The binder, a nanobody, covers a largely helical surface of the ProP expression regulator from Oceanospirillales, where hydrophobic patches lie among charged side chains and neighboring loops.

Target sequence: MQSVPHPENQNQQPETDNSLKNKEAHQLIEDLSARSDKDIMGHEAVRILRLLWPEIFRVSSPRPLKIGIDKDILATGLIPDRLLKIGLRCFTRLDQYLEATRTGRARIGLDGQSDGRVRLDEAVNADLMLYSRWCRQNPPRAFIGQLKLVKTTPENS

Starting nanobody: QVKLEESGGGSVQTGGSLRLTCAASGRTSSIEVVGWFRQAPGKEREFVSGISWESGITGYADSVKGRFTISRDNAKNTVDLQMNSLKPEDTAIYYCAALVYDGDNPFTGYSTYWGQGTQVTVSS

Predicted starting complex, target first:
């Protein structure tokens, strides 16, 4: 009796965690591409970015992104520009992202390496956005100290 | 585009008062927040006071609470900072900044526009 070779080279192993995330991302891209922009929730587009680049698009402890990272992402061909714009706008508006956007903080590129630093004007923009949201919250009241926009540095720093 | 211009700076003795005005022009309907910032020689620019354009809700740095009052006049597109009980440590260049919705900004969709600054000097 001749035994059938074991199908080791048929790759019946479960897909890796990254492979499953890539499949979920492609399914989300298909689903969302069929909708108009107003019918796409920002967090849905952010989910695609988190699946494709989990170390870059961390929601719980975000890092400021490289200026121009949108062009680097588009060059990969992995996400349509339309969905990228929705997701990137939502991600960079997260309170945690704005709170991380402090003067001198290193920005992270798509390769996970530092590329540029947060400038003072960029940190002020983030703080004004946090202030604007705080002003819209109930109950309205005077600012509660969240606008520690720029720490004073020694004159020789 | 939004353009900001500060005025009202000058010299005053300790305990005196000044009123700064930030005049906005251009696409002022897209302004969400106006803030006053200041920069003393050798120091980083720091927040002084802010006001929401539509709601008028105000905020103040601890160092100026009770002494400074921010107000707005949306008909004139101005934001004023009334500064009372001035101290030498209030000496700085004062800048206004506006947070503006800018749909062309690929990051957040918001841009910040700055005025050129006005000098405030408080002598002992």
């Amino acid at each position: 009796m001749q035994s059938v070779p074991h199908p080791e080279n048929q790759n019946q192993q479960p897909e890796t965690d990254n492979s499953l995330k890539n499949k979920e991302a492609h399914q989300l891209i298909e689903d969302l591409s069929a909708r108009s922009d107003k019918d796409i929730m920002g967090h849905e587009a952010v989910r695609i970015l988190r699946l494709l680049w989990p170390e870059i698009f961390r929601v719980s402890s975000p890092r400021p992104l490289k200026i121009g990272i949108d062009k680097d992402i588009l060059a990969t061909g992995l996400i349509p520009d339309r969905l990228l714009k929705i997701g990137l706008r939502c991600f960079t508006r997260l309170d945690q992202y704005l709170e991380a956007t402090r003067t001198g903080r290193a920005r992270i590129g798509l390769d996970g390496q530092s590329d540029g630093r947060v400038r003072l004007d960029e940190a002020v923009n983030a703080d004004l956005m946090l202030y604007s949201r705080w002003c819209r919250q109930n109950p309205p009241r005077a600012f509660i100290g969240q606008l520690k926009l720029v720490k004073t540095t020694p004159e020789n720093s | 585009q939004v353009k900001l211009e500060e005025s009202g700076g000058g010299s005053v003795q300790t305990g005196g008062s000044l009123r700064l005005t930030c005049a906005a022009s251009g696409r002022t309907s897209s302004i969400e927040v106006v803030g006053w910032f200041r920069q003393a020689p050798g120091k980083e620019r720091e927040f002084v006071s802010g006001i929401s354009w539509e709601s008028g809700i105000t905020g103040y740095a601890d160092s100026v609470k009770g002494r400074f009052t921010i107000s707005r006049d949306n008909a004139k597109n101005t934001v004023d900072l009334q500064m009372n009980s001035l101290k030498p440590e209030d000496t700085a260049i004062y800048y206004c900044a506006a947070l503006v919705y800018d749909g062309d900004n690929p990051f957040t969709g918001y841009s910040t526009y700055w005025g050129q600054g006005t000098q405030v000097t408080v002598s002992s």

Residues are numbered sequentially along each chain, with no antibody numbering scheme. All structures and outcomes here come from computer prediction, and none has been checked by experiment. Each round makes one or two swaps in the reference, the best design so far. Swapped residues always belong to the nanobody, and the residues they touch belong to the target.

What happens with T108D, in CDR3? Thr108 rests against Thr92 and Met129 and makes a backbone hydrogen bond to Arg93. The variant scores far below the reference. It has no reliable pose from which to read contacts, but a charge may be costly beside the nonpolar Met129, even with an arginine nearby.

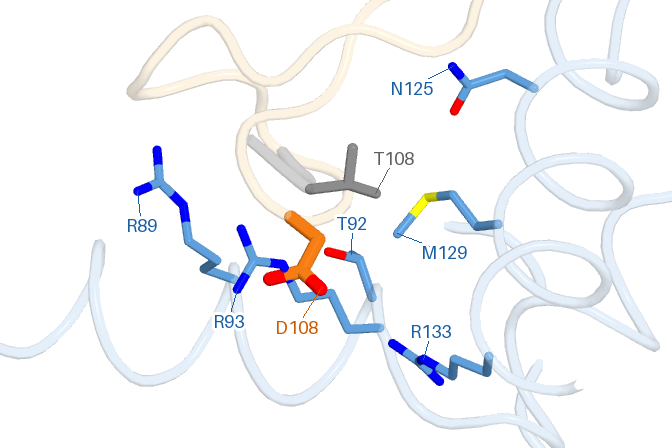
T108D near the target's Thr92, Arg93 and Met129, with the old side chain in gray, the new one in orange and target residues in blue. The close-ups each come from a single predicted structure, whose polar contacts are dashed; the text follows the consensus of the predictions, so the two can differ.

How does L99I fare, where CDR3's Leu99 nestles against Leu128 and Met129? A large drop in affinity is expected. The model cannot place this variant with confidence. Isoleucine is just as hydrophobic but branches closer to the backbone, so this patch probably selects for shape as well.

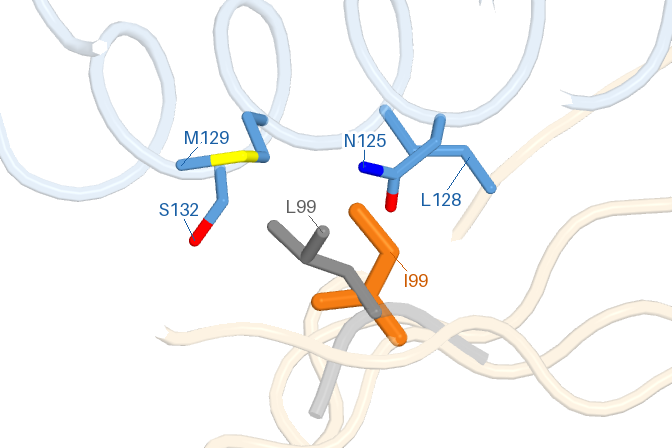
L99I with the target's Asn125, Leu128, Met129 and Ser132.

What does S111P do to CDR3, given that Ser111 only grazes Asn125? It scores below the reference. Pro111 makes no lasting contact, and the nanobody shifts on the target. In CDR1, Glu32 gives up Ser132 and Arg136 for a salt bridge with Arg93, while Val33 trades Tyr131 for Asn125 and Leu128. Proline's constrained backbone may reshape the loop and move the rest with it.

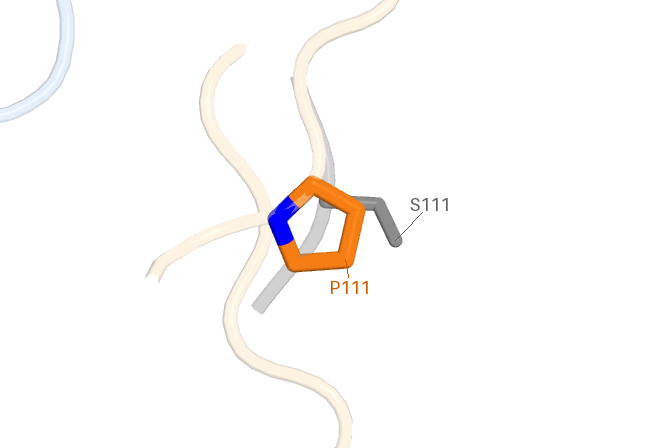
S111P, with no target residue near enough to draw.

What follows from F107L? CDR3's Phe107 lies against Leu65, Ile67 and Thr92, and makes a backbone hydrogen bond to Thr92. This swap is expected to enhance affinity, and the variant becomes the reference. Leu107 keeps both interactions with Thr92 but leaves the other two residues. The nanobody's Pro106 now meets Asp70, and its Thr108 stops packing against Thr92. The smaller side chain may let the loop settle more comfortably.

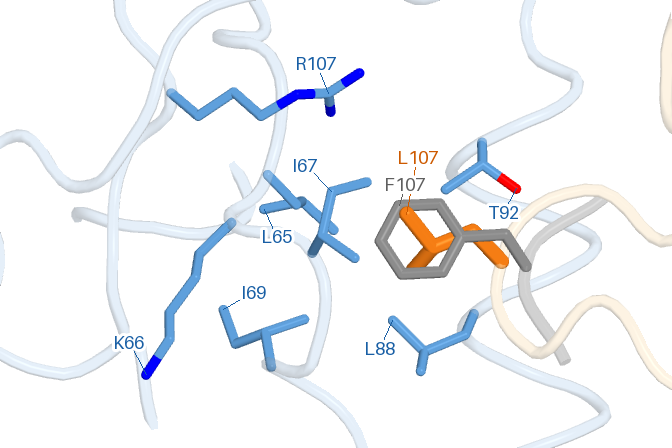
F107L among the target's Leu65, Ile67, Leu88 and Thr92.

What about G59D, in CDR2, where Gly59 makes a backbone hydrogen bond to Tyr131? The variant scores above the reference and takes its place. Asp59 packs against Tyr131 in place of that bond, and the nanobody's Val33 picks up Leu128. No salt bridge appears, so the benefit probably comes from having a side chain to lay against the tyrosine.

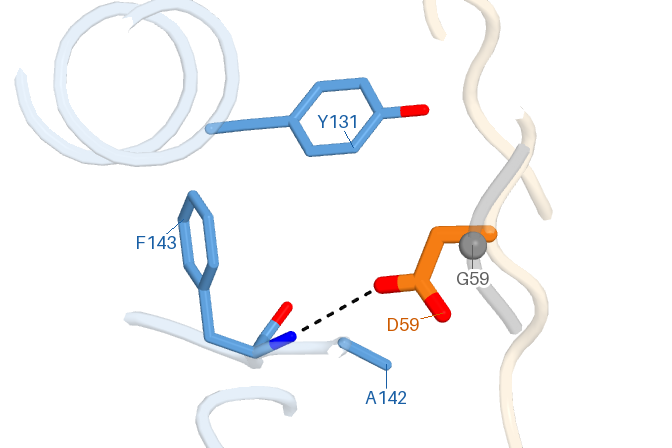
G59D beside the target's Tyr131, Ala142 and Phe143.

How do D59H and L99S fare together? Asp59 leans on Tyr131, and Leu99 on Leu128 and Met129. The pair is expected to reduce affinity sharply. No dependable pose emerges. Serine would leave a hydrophobic patch poorly covered, a plausible cause, but its effect cannot be separated from the histidine's.

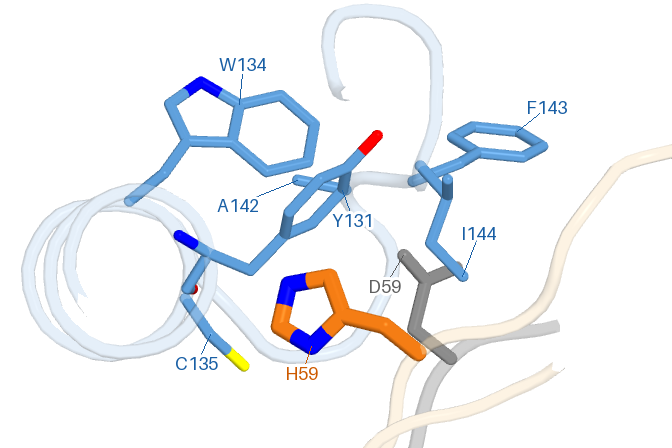
D59H with the target's Tyr131, Trp134, Phe143 and Ile144.

What comes of combining L99F and P106K in CDR3? Leu99 covers Leu128 and Met129, while Pro106 touches Asp70. This variant lands far below the reference, and its placement is uncertain. Phenylalanine may be too bulky for the patch, or the loop may need proline's stiffness more than a possible charge pair with Asp70. Either swap could be responsible.

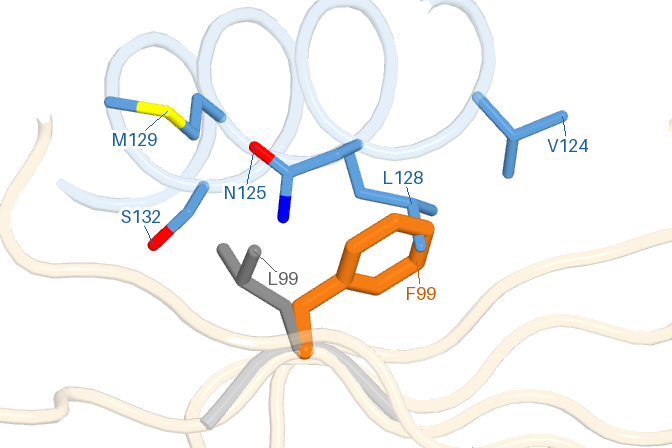
L99F near the target's Val124, Leu128 and Met129.

What is the effect of G109P, at a CDR3 glycine that just brushes Arg89 and Arg93? Affinity is expected to fall steeply. Pro109 does press against Arg93, but the pose moves and three backbone hydrogen bonds disappear: from the nanobody's Gly103 to Arg89, Leu107 to Thr92, and Thr108 to Arg93. Glycine probably permits a bend that lines these bonds up.

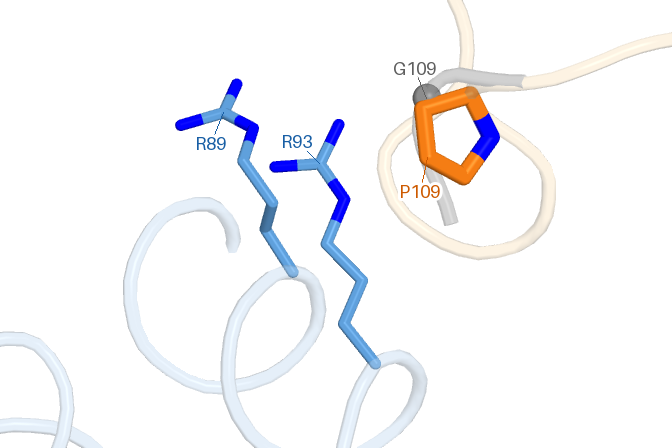
G109P next to the target's Arg89 and Arg93.

How does D59E compare, with Asp59 resting on Tyr131? It scores about level with the reference, so Asp59 stays. Glu59 also rests on Tyr131 and makes a backbone hydrogen bond to it, without a clear gain. This position seems to accept either length of acidic side chain.

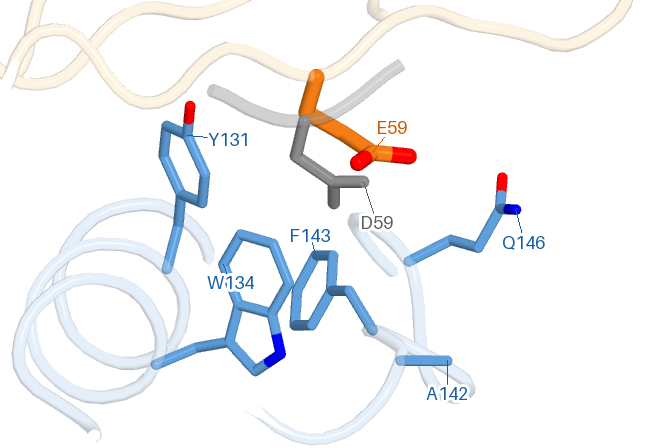
D59E with the target's Tyr131, Trp134 and Phe143.

What happens when CDR3 takes both A97G and Y101F? Ala97 has no regular contact with the target, and Tyr101 only skims Arg89 and Arg93. Together the swaps score below the reference. Gly97 still makes no steady contact, Phe101 skims only Arg93, and CDR2's Gly50 loses its backbone hydrogen bond to Tyr131. The contacts at the swapped positions explain little, and neither swap can be singled out.

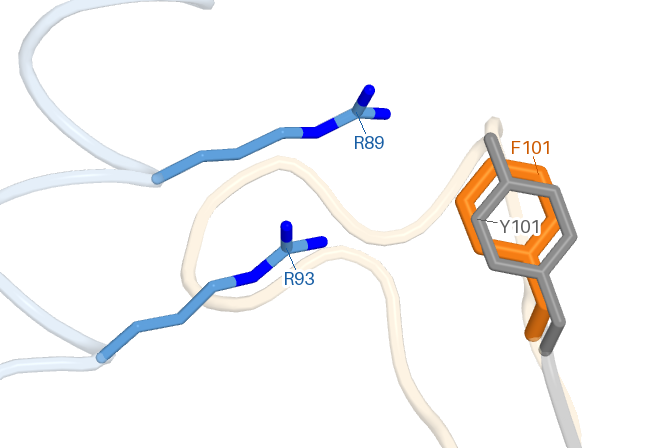
Y101F near the target's Arg89 and Arg93.

What of V33I with G103F? CDR1's Val33 sits against Leu128, Tyr131 and Ser132, and CDR3's Gly103 makes a backbone hydrogen bond to Arg89. The combination is expected to reduce affinity greatly, and the model finds no convincing arrangement for it. Both swaps add bulk, so crowding at either site is possible.

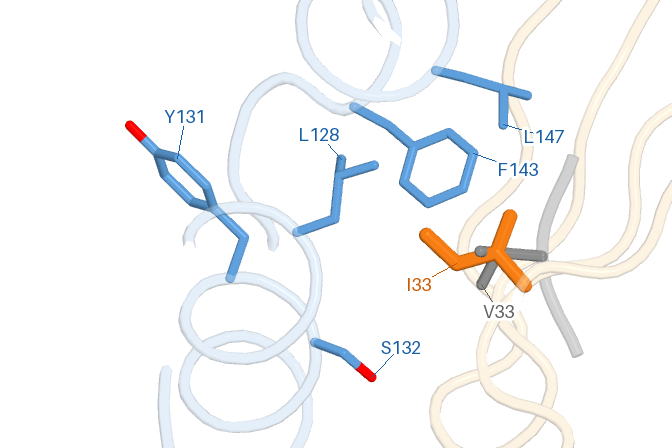
V33I among the target's Leu128, Tyr131 and Ser132.

How does T108Y turn out? Thr108 currently touches Met129 and makes a backbone hydrogen bond to Arg93. The tyrosine variant scores below the reference. Tyr108 keeps both contacts, adds a backbone bond to Thr92, and packs against Thr92, Tyr97 and Leu98. However, the neighboring Leu107 loses its own bond to Thr92. The large ring may earn its new contacts by displacing the loop.

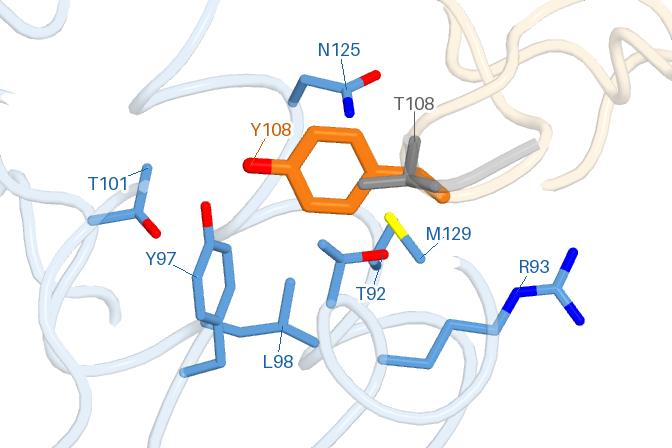
T108Y with the target's Thr92, Arg93, Tyr97, Leu98 and Met129.

What does V33F do on its own, where Val33 meets Leu128, Tyr131 and Ser132? The score falls far below that of the reference. Phe33 retains Leu128 and Tyr131 but loses Ser132. In CDR2, Gly50 and Ile57 lose their backbone bonds to Tyr131, and Ser52 parts from Cys135. The ring probably acts as a wedge, holding CDR2 away from the helix.

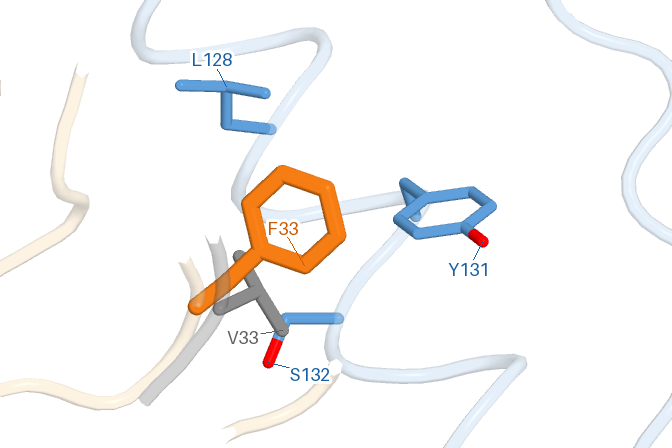
V33F against the target's Leu128, Tyr131 and Ser132.

What results from Y110D? CDR3's Tyr110 lies across Arg93 and Met129 and makes a backbone hydrogen bond to Asn125. Much weaker binding is predicted. Asp110 forms a salt bridge with Arg93 and still touches Met129, but the Asn125 bond goes, as does the bond from the nanobody's Gly103 to Arg89. A charge pair apparently cannot replace the broad surface of the ring.

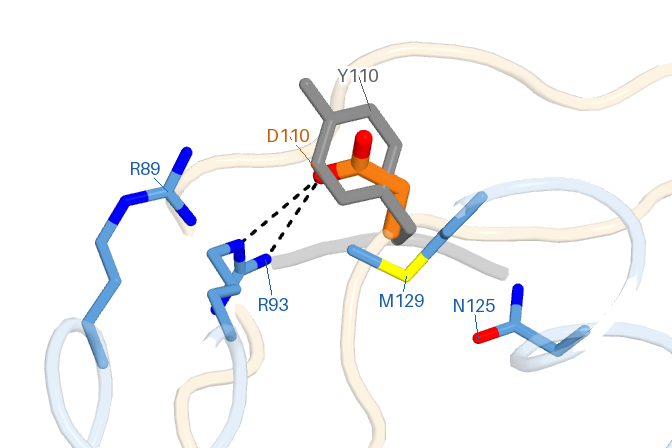
Y110D with the target's Arg89, Arg93, Asn125 and Met129.

How does S111A fare, with Ser111 at the very edge of contact with Asn125? It is expected to reduce affinity. Ala111 is just as marginal there, so the contacts do not explain the result. Since proline also scores lower, the serine hydroxyl may help support the loop itself.

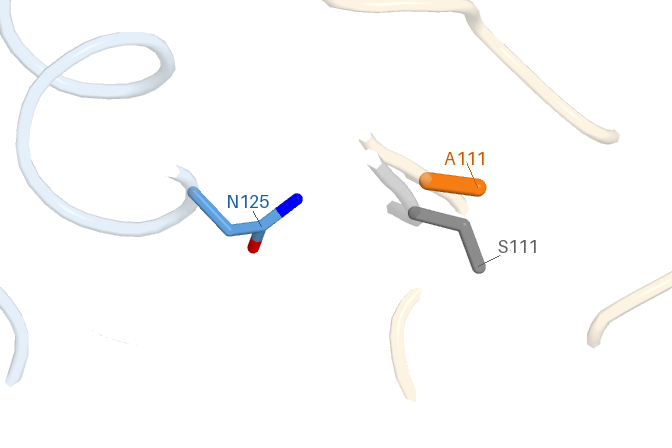
S111A beside the target's Asn125.

What happens with V33G and G103P together? Val33 contacts Leu128, Tyr131 and Ser132, while Gly103 bonds to Arg89 through its backbone. The pair scores well below the reference, a large loss, and yields no trustworthy pose. Glycine would remove the packing at position 33 and proline would restrict CDR3, but their contributions cannot be told apart.

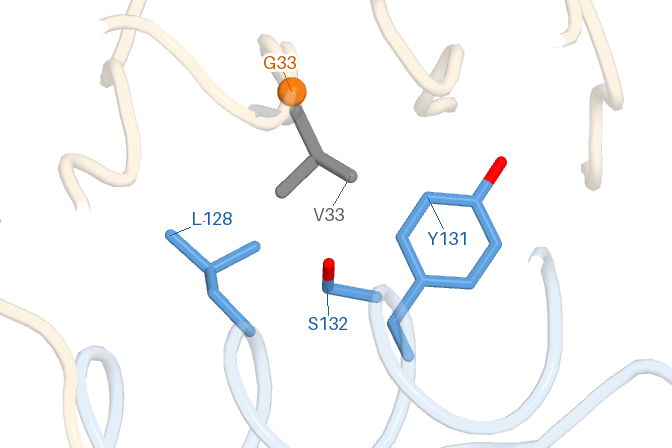
V33G with the target's Leu128, Tyr131 and Ser132.

What does Y110Q bring, in place of the tyrosine that covers Arg93 and Met129 and bonds to Asn125? This swap is expected to reduce affinity substantially. Gln110 has no consistent contact, and the nanobody's Thr108 loses both Arg93 and Met129. With aspartate and glutamine both faring so poorly, the aromatic ring probably anchors this stretch of CDR3.

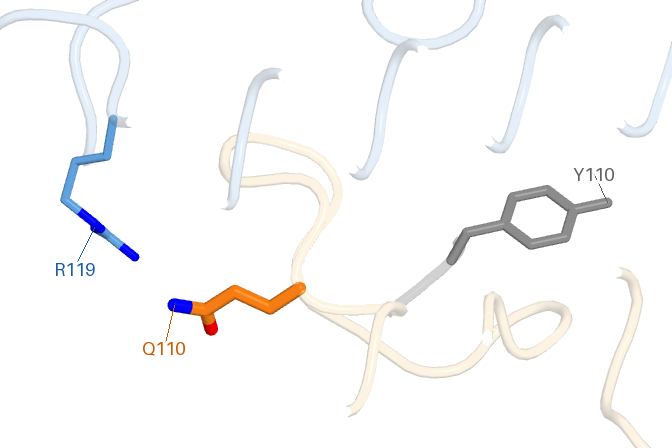
Y110Q, with the target's Arg119 drawn.

How do S52H and G103D work out together? CDR2's Ser52 touches Cys135, and Gly103 has its backbone bond to Arg89. The variant scores above the reference and replaces it. His52 reaches Ser132 as well as Cys135, while Asp103 keeps the backbone bond and forms salt bridges with Lys85 and Arg89. Elsewhere on the nanobody, Leu107 gains Leu65, Val33 loses Leu128, and Thr112 gains a backbone bond to Asn125 as Tyr110 loses one. Fuller packing and complementary charge are both plausible reasons, though neither swap is tested alone.

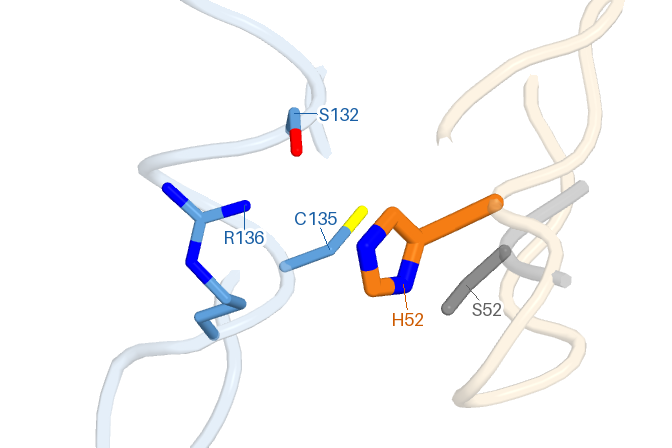
S52H near the target's Ser132, Cys135 and Arg136.

The best design overall carries S52H, G59D, G103D and F107L. It scores far above the starting nanobody, and its interface is predicted with confidence.

Final nanobody: QVKLEESGGGSVQTGGSLRLTCAASGRTSSIEVVGWFRQAPGKEREFVSGIHWESGITDYADSVKGRFTISRDNAKNTVDLQMNSLKPEDTAIYYCAALVYDDDNPLTGYSTYWGQGTQVTVSS

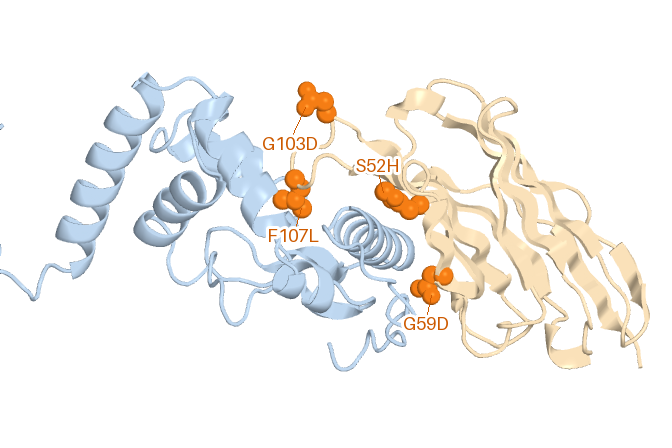
The final complex, with the target in pale blue, the nanobody in pale orange and the side chains that differ from the start as orange spheres.

Along the target's helical stretch from Leu120 to Arg136, the predictions favor closely fitted side chains. The nanobody's Leu99 covers Leu128 and Met129, the compact Val33 meets Tyr131 and Ser132, and the aromatic Tyr110 spans Met129 and Arg93. CDR2 holds Tyr131 through backbone bonds, with aspartate or glutamate preferred to glycine at position 59, and His52 lies against Cys135. Glu32's salt bridge to Arg136, Thr112's bonds to Asn125 and the framework's packing against Leu120, Val124 and Leu147 are present from start to finish, though no swap tests them.

Around the target's Lys85, Arg89, Thr92 and Arg93, the predictions favor a CDR3 that keeps its backbone hydrogen bonds, with leucine at 107, threonine at 108, glycine at 109 and serine at 111. Aspartate at 103, tested only together with His52, suits the positive charges of Lys85 and Arg89. The predictions argue against proline at 109 or 111, large rings at 33 or 108, aspartate at 108, and even isoleucine at 99. They also discourage trading the ring at 110 for a smaller polar side chain, even one that offers a salt bridge.